Student: How does a small helical binder grip a surface where greasy methionines and leucines lie among polar and charged side chains? That is the problem at this site on a CHY-type domain-containing protein from the Candida/Lodderomyces clade.

The target's sequence is MTNQIIAQEQRVGDNKLIIKGQLIDTHTRCSHYHTELDIIALKFKCCRDSIYYPCFQCHEELAGHKIEKLPVESEIKAIVCGKCWYEMTAKEYMESQLQCPSCHGHFNPKCSLHYNLYFEM

The starting binder, 75 residues long, is LSAKVLKYFRIGRKEFFRLYKNEGKPPIEAFYEANEKILEISGMTMMQFYQYNKLMDKVMKKEDKKWRKRKGINQ

Backbone model:
């Protein structure tokens, strides 16, 4: 078993993103969700703008504060692609037809089962 | 709401209560199991499924509150 990474810094141009979670690779796959299609991470309203979590459970295990979720209509970027680090709003993600708009990587349709954990309902 | 969302909400809600009441599953488990079945068969877009999920979440949370209360009373 490889050592688990709790935080990953990812440079995107002059900026950095932080992926926090029980990471099993460098593409946002975590111990909870790690199929080939599990290539997103989520930003929550309660967290700093640069911090994303691979899933709800990673947030609950590592964040140390009560979750506050972004509404789907927010202009704040809520989703990042774990393959190319393209950031998108929840609406852009839901309109993506399960492909990253930038790199065309395929997203997991089963992530939609967890909308009530990711977004303000 | 589109007719497709409402159609699958009726189907999903029926399956939720079957799992919850007939099979005795906790509301949270019944919610995810019913929704997975609907995701597999409905052909809804991601946005339509979000609207469906909102409706189901309200049903599940209402029943989960009742279920937790009953479980606490029985212990």
């Amino acid at each position: 078993m490889t050592n688990q990474i709790i935080a990953q810094e990812q440079r995107v141009g002059d900026n950095k993103l932080i992926i926090k979670g029980q990471l099993i690779d460098t593409h946002t796959r975590c111990s909870h969700y790690h199929t080939e299609l599990d290539i997103i991470a989520l930003k929550f309203k309660c967290c700093r703008d640069s911090i994303y979590y691979p899933c709800f459970q990673c947030h609950e295990e590592l964040a140390g504060h009560k979750i506050e979720k972004l509404p789907v209509e927010s202009e704040i970027k809520a989703i990042v692609c774990g393959k190319c680090w393209y950031e998108m709003t929840a609406k852009e993600y839901m309109e993506s037809q399960l492909q990253c708009p930038s790199c065309h990587g395929h997203f997991n349709p089963k992530c939609s089962l967890h909308y009530n954990l990711y977004f303000e309902m | 709401l589109s007719a497709k969302v409402l159609k699958y909400f009726r189907i999903g809600r029926k399956e939720f209560f079957r799992l919850y009441k007939n099979e005795g599953k906790p509301p949270i488990e019944a919610f995810y199991e019913a929704n997975e079945k609907i995701l597999e068969i409905s052909g809804m877009t991601m946005m339509q499924f979000y609207q469906y999920n909102k409706l189901m979440d309200k049903v599940m949370k209402k029943e989960d509150k009742k279920w937790r209360k009953r479980k606490g009373i029985n212990q």

Tutor: It has to cover the nonpolar groups without leaving buried polar ones short of partners. The binder's second and third helices face a mostly helical patch of the target. Among the residues we discuss, those numbered up to 57 are the binder's and those from 72 upward are the target's. Every structure and outcome here is computed, with no measurement of binding behind it. Each variant is built on the running best and compared with it.

Student: Take L39F with M46K. The binder's Leu39, in the second helix, rests on the target's Lys110 and Leu113. Met46, in the third, lies against Tyr93, Met94 and Leu98 and has a backbone hydrogen bond with Tyr115. What happens?

Tutor: The model finds this variant far less likely to bind and cannot place it with confidence. A bulkier ring or a positive charge beside nonpolar groups could be responsible, but the pair cannot be separated here.

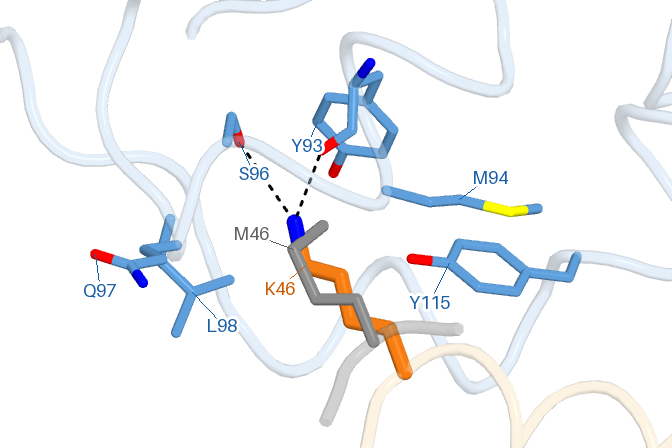
M46K is shown near the target's Tyr93, Met94, Leu98 and Tyr115, with the old side chain gray, the new one orange and target residues blue. Here and below, any dashes link polar atoms that lie close in one sampled model; the text counts only contacts that most of the models share.

Student: What about E36I with Y50L? Glu36, in the second helix, forms a salt bridge with the target's Lys110 and touches Leu113. Tyr50, in the third, sits among Val72, Met94, Tyr115 and Met121.

Tutor: That is a large predicted loss, with no reliable pose. Isoleucine cannot form the salt bridge and leucine covers less surface than tyrosine, so either might contribute.

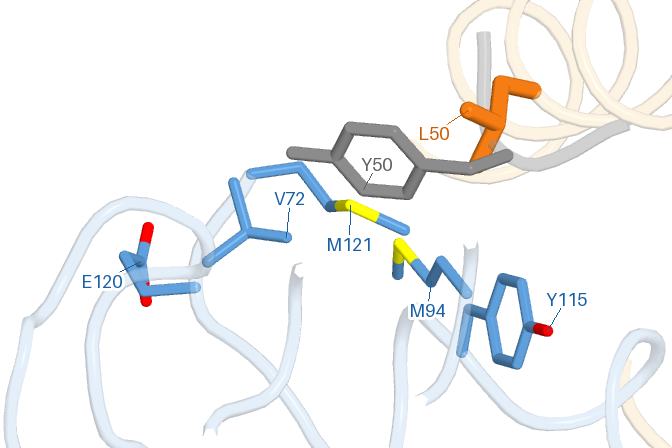
Y50L appears with the target's Val72, Met94, Tyr115 and Met121.

Student: And M46P alone, replacing the methionine that lies against Tyr93, Met94 and Leu98?

Tutor: Binding becomes far less likely, by the model. Proline still reaches Met94 and Leu98, but the Tyr93 contact and the bond with Tyr115 disappear. Its short, rigid ring probably fits this position poorly.

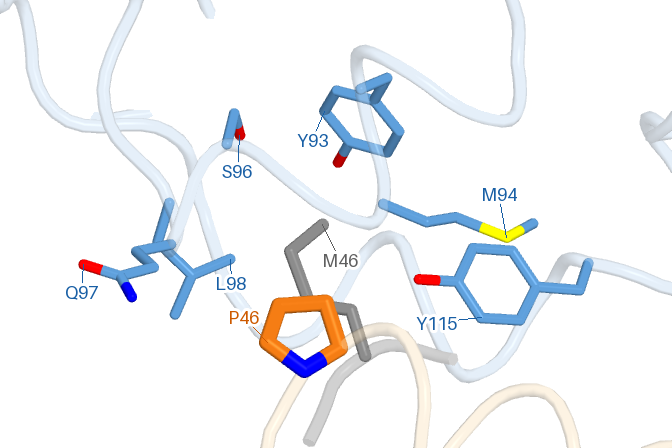
M46P is drawn beside the target's Tyr93, Met94, Leu98 and Tyr115.

Student: How does M46E fare, in place of that same methionine?

Tutor: It is a predicted gain, and it becomes the running best. Glu46 gives up Tyr93 but keeps Met94 and Leu98, and it hydrogen-bonds to Ser112 and Tyr115. Its carbon stem apparently serves the nonpolar side while its carboxylate finds hydroxyl partners. Elsewhere, Tyr50 bonds to the backbone of the target's Glu120 and Asp57 meets Met121, while Leu39 leaves Lys110 and Asn53 leaves Tyr115.

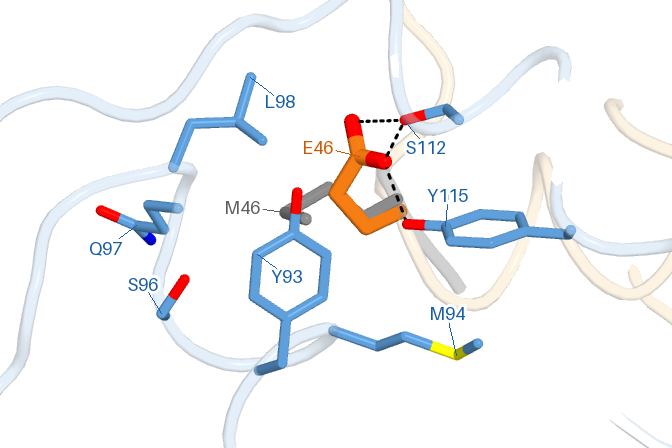
M46E is shown with the target's Met94, Leu98, Ser112 and Tyr115.

Student: Then consider Y32E. Tyr32, in the second helix, hydrogen-bonds to the target's Asn116.

Tutor: The predicted loss is large. Glu32 makes no lasting contact with the target, and other links go too: Glu46 to Ser112, Phe49 to Tyr115 and Asp57 to Met121. The tyrosine's reach and ring may help seat the whole binder.

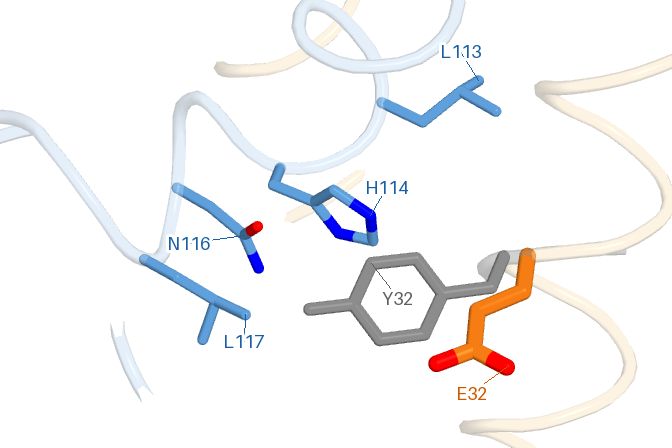
Y32E appears near the target's Leu113, His114, Asn116 and Leu117.

Student: What does E36L do, given Glu36's salt bridge with Lys110 and its contact with Leu113?

Tutor: The prediction is essentially unchanged, so the running best keeps Glu36. Leucine retains Leu113 without the salt bridge. That charge pair seems dispensable, perhaps because water competes for it.

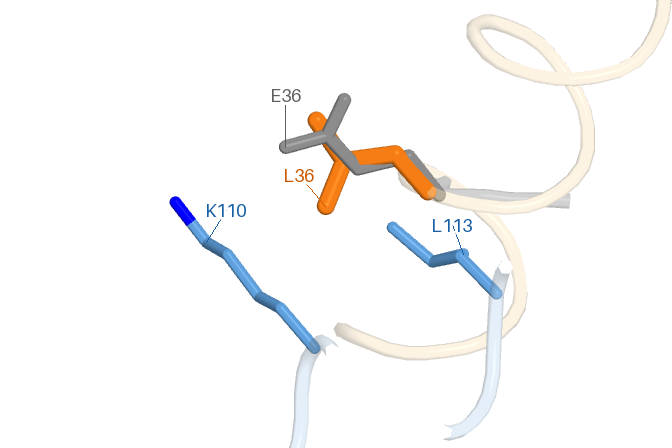
E36L is drawn with the target's Lys110 and Leu113.

Student: Suppose E36F and L39F come together. Both old residues touch Leu113, and Glu36 also pairs with Lys110.

Tutor: This variant is less likely to bind, by the model. Phe36 touches Leu113, and Phe39 spreads over Pro109, Lys110 and Leu113. Asn53 gains a bond to the Ser112 backbone, but Glu46 loses Ser112, Phe49 loses Tyr115 and Tyr50 loses Glu120. The added bulk may shift the third helix, though neither ring can be blamed individually.

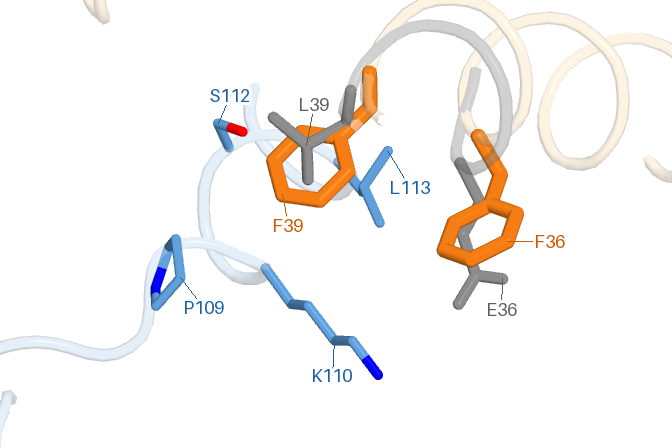
E36F and L39F are shown against the target's Pro109, Lys110, Ser112 and Leu113.

Student: What of F49S with D57H, both in the third helix? Phe49 covers the target's Ser112, Leu113 and Tyr115, while Asp57 hydrogen-bonds to Asn116 and touches Met121.

Tutor: Together they bring a large predicted loss and leave the pose uncertain. Serine removes much nonpolar surface, and histidine replaces a small acid with a ring. Either could matter.

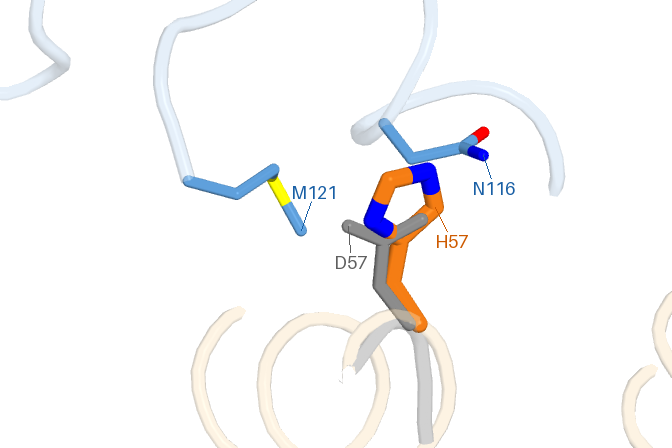
D57H is shown near the target's Asn116 and Met121, with the variant overlaid on the earlier design's pose.

Student: And L39E alone? In the running best, Leu39 rests on Leu113.

Tutor: By the model, it is far less likely to bind, and no dependable arrangement emerges. Pressing a carboxylate against a leucine probably costs it water without supplying a partner.

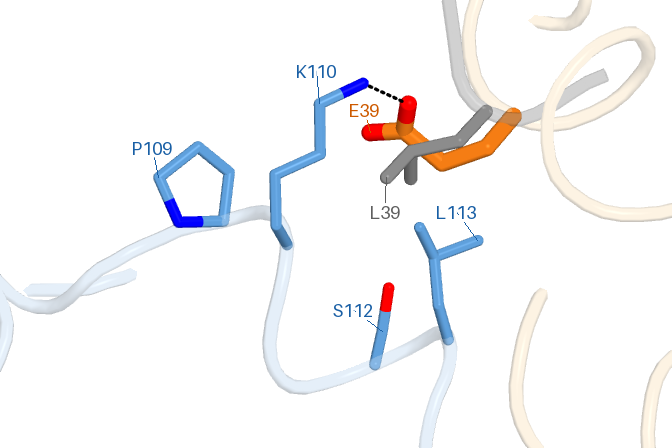
L39E appears with the target's Pro109, Lys110, Ser112 and Leu113.

Student: How about E46K? Glu46 lies on Met94 and Leu98 and bonds to Ser112 and Tyr115.

Tutor: A large predicted loss follows, without a trustworthy pose. Lysine has a carbon stem too, but its positive tip cannot accept hydrogen bonds, which may explain the difference. Lys46 could therefore have been enough to spoil the earlier pairing with L39F.

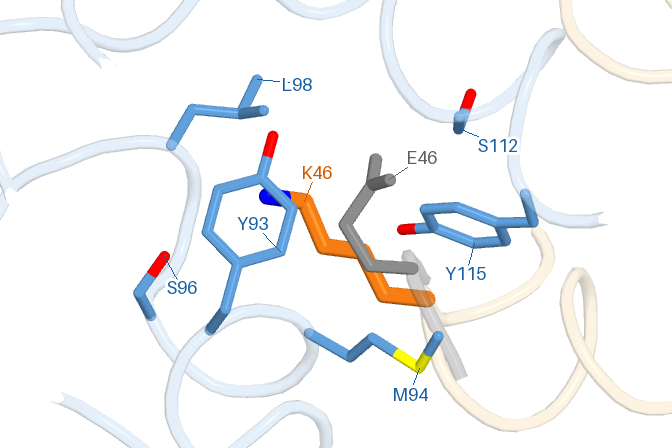
E46K is drawn among the target's Met94, Leu98, Ser112 and Tyr115.

Student: Consider F31L with D57T. Phe31, in the second helix, leans on Asn116, and Asp57 bonds to that residue and touches Met121.

Tutor: The model rates binding far less likely and settles on no clear placement. Both changes alter the surroundings of Asn116, which suggests that region matters, without showing which change does the harm.

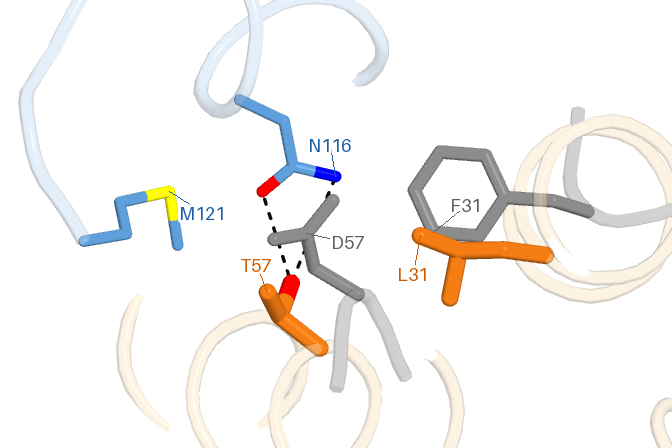
F31L and D57T are shown with the target's Asn116 and Met121.

Student: What happens with Y32I and E46M? Tyr32 bonds to Asn116, and Glu46 contacts Met94, Leu98, Ser112 and Tyr115.

Tutor: The result is a large predicted loss, with the complex left in doubt. Going back to methionine undoes an earlier gain, but the starting design has a defined interface with Met46. Losing Tyr32 therefore probably adds to the damage.

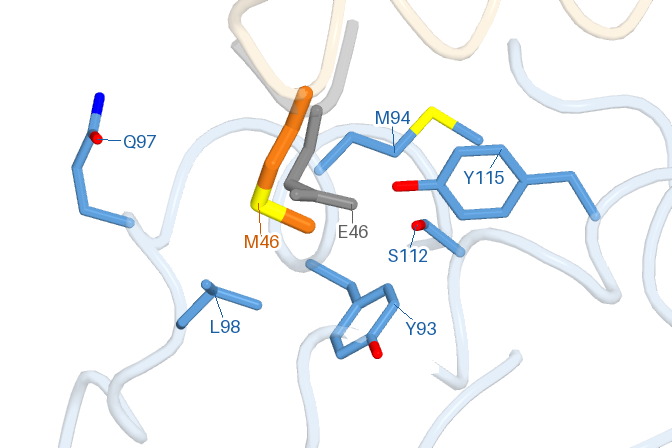
E46M appears beside the target's Met94, Leu98, Ser112 and Tyr115.

Student: And N53Q? Asn53, in the third helix, touches only Met121 at this point.

Tutor: This variant is more likely to bind, by the model, and takes over as the running best. Gln53 bonds to the backbone of Ser112 and lies against Tyr115, so its extra carbon plausibly improves the fit. Tyr32 also packs against Asn116, although Asp57 loses its bond there.

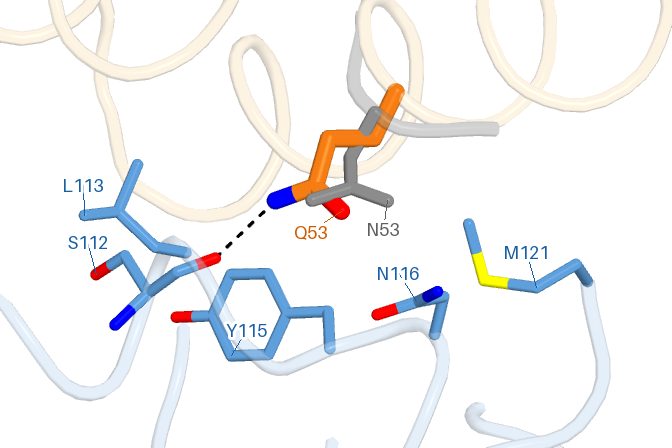
N53Q is drawn with the target's Ser112, Tyr115, Asn116 and Met121.

Student: What does F49I do to the ring's contacts with Ser112, Leu113 and Tyr115?

Tutor: The predicted outcome is about level, and Phe49 stays. Isoleucine keeps Ser112 and Tyr115 but lets go of Leu113, while Leu39 picks up Ser112. A sizeable nonpolar side chain seems sufficient here, aromatic or not.

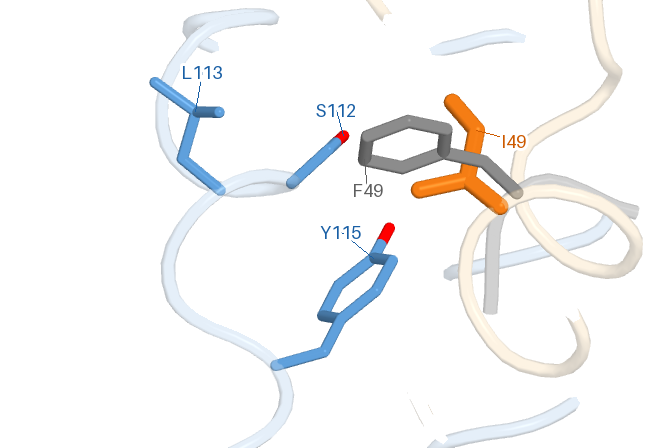
F49I is shown against the target's Ser112, Leu113 and Tyr115.

Student: How does Y50M compare? Tyr50 sits among Val72, Met94, Tyr115 and Met121 and bonds to the Glu120 backbone.

Tutor: It comes out as a predicted loss. Methionine touches the same nonpolar neighbours but lacks the Glu120 bond. Gln53 gains bonds to the backbones of Tyr115 and Asn116, and Asp57 regains its bond to Asn116, yet these do not compensate. Tyrosine's flat ring and hydroxyl probably suit this spot better.

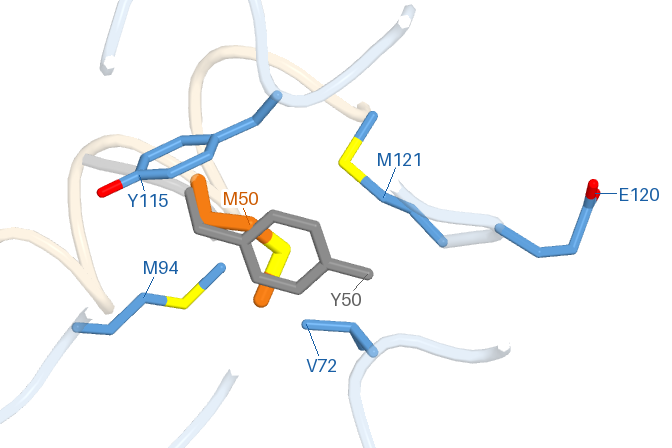
Y50M appears among the target's Val72, Met94, Tyr115, Glu120 and Met121.

Student: Take P26S with Q53I. Pro26 sits in a binder loop with no stable target contact, while Gln53 bonds to the Ser112 backbone and touches Tyr115.

Tutor: The pair gives a predicted gain, and both changes enter the running best. Ser26 also stays clear of the target. Ile53 rests on Asn116, and Asp57 now both bonds to and packs against it, while Tyr32's packing there and Glu46's bond to Ser112 are lost. A snugger fit around Asn116 may help, but so may the altered loop, so neither change gets sole credit.

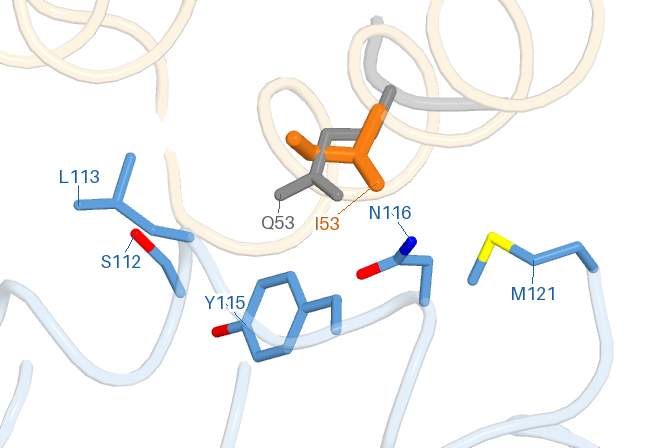
Q53I is drawn near the target's Ser112, Tyr115, Asn116 and Met121.

Student: What about L39I with E46R? Leu39 touches Leu113, and Glu46 now lies on Met94 and Leu98 and bonds to Tyr115.

Tutor: The model makes this variant far less likely to bind. Ile39 keeps Leu113 and Arg46 keeps Met94 and Leu98, but the Tyr115 bond is gone, and Ile53 moves from Asn116 to Met121. The lysine result makes arginine a suspect, though Ile39 may contribute.

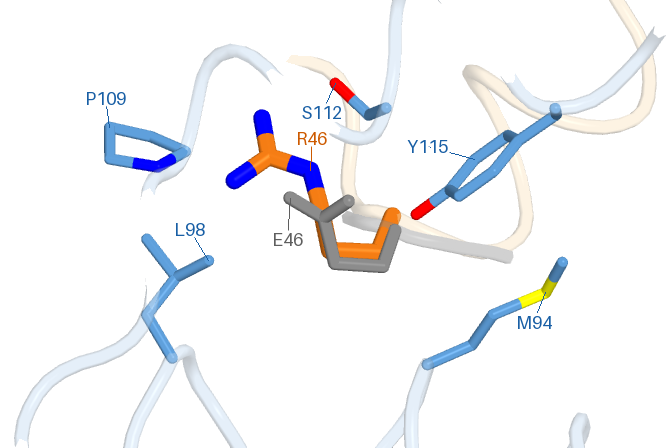
E46R is shown with the target's Met94, Leu98, Ser112 and Tyr115.

Student: And L39H with E46P, replacing that same leucine on Leu113 and glutamate on Met94, Leu98 and Tyr115?

Tutor: They produce a large predicted loss. His39 keeps Leu113 and bonds to Ser112, Met47 reaches Val72 and Ile53 reaches Met121, but Pro46 holds only Met94. Proline's earlier showing points toward position 46, while histidine's own effect remains unknown.

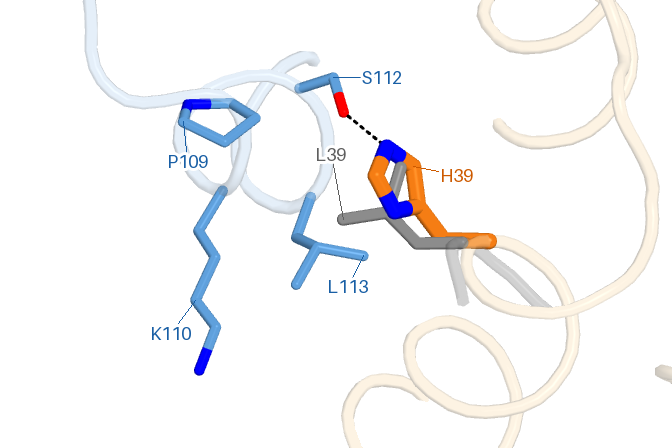
L39H appears beside the target's Pro109, Lys110, Ser112 and Leu113.

Student: What does E46I do alone, in place of the glutamate that touches Met94 and Leu98 and bonds to Tyr115?

Tutor: Binding is far less likely, by the model. Ile46 touches Met94, Gln97, Leu98 and Tyr115 but makes no hydrogen bond. Tyr50 also loses its bond to Glu120, and Ile53 leaves Asn116. Broader nonpolar contact apparently cannot replace a flexible side chain with a well-placed acceptor.

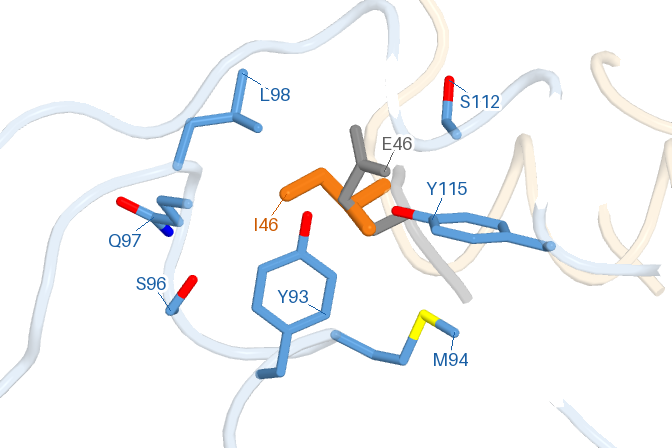
E46I is drawn among the target's Met94, Gln97, Leu98 and Tyr115.

Student: Which design is best overall?

Tutor: The one carrying P26S, M46E and N53I, the last reached by way of glutamine. By the model it is far more likely to bind than the starting design, and its interface is predicted with confidence.

Its sequence is LSAKVLKYFRIGRKEFFRLYKNEGKSPIEAFYEANEKILEISGMTEMQFYQYIKLMDKVMKKEDKKWRKRKGINQ

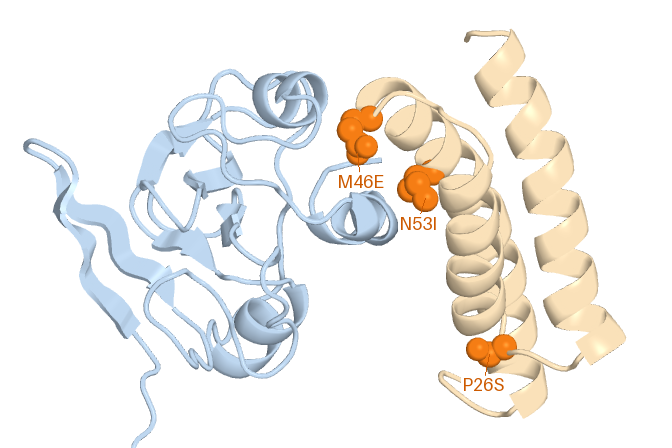
The whole final complex is shown with the target pale blue, the binder pale orange and the side chains that differ from the start as orange spheres.

Student: So what does this target want from a binder?

Tutor: The predictions favor nonpolar packing combined with well-placed hydrogen bonds, largely from the third helix. At binder position 46 they favor glutamate, lying across the target's Met94 and Leu98 and bonding to Tyr115. At 50 they favor tyrosine, set among Val72, Met94, Tyr115 and Met121 and bonded to the Glu120 backbone. Position 49 accepts phenylalanine or isoleucine. At 53, glutamine is preferred to asparagine, and isoleucine does better still when accompanied by Ser26. Asp57 and Phe31 flank Asn116 and seem worth keeping, though each is changed only in pairs.

On the second helix, the predictions favor leucine at 39 against Leu113, and tyrosine at 32, which rests on His114 in the final complex. Position 36 can trade its salt bridge for leucine. They argue against positive charge, proline or isoleucine at 46, glutamate at 32 or 39, methionine at 50, and phenylalanines at 36 and 39 together.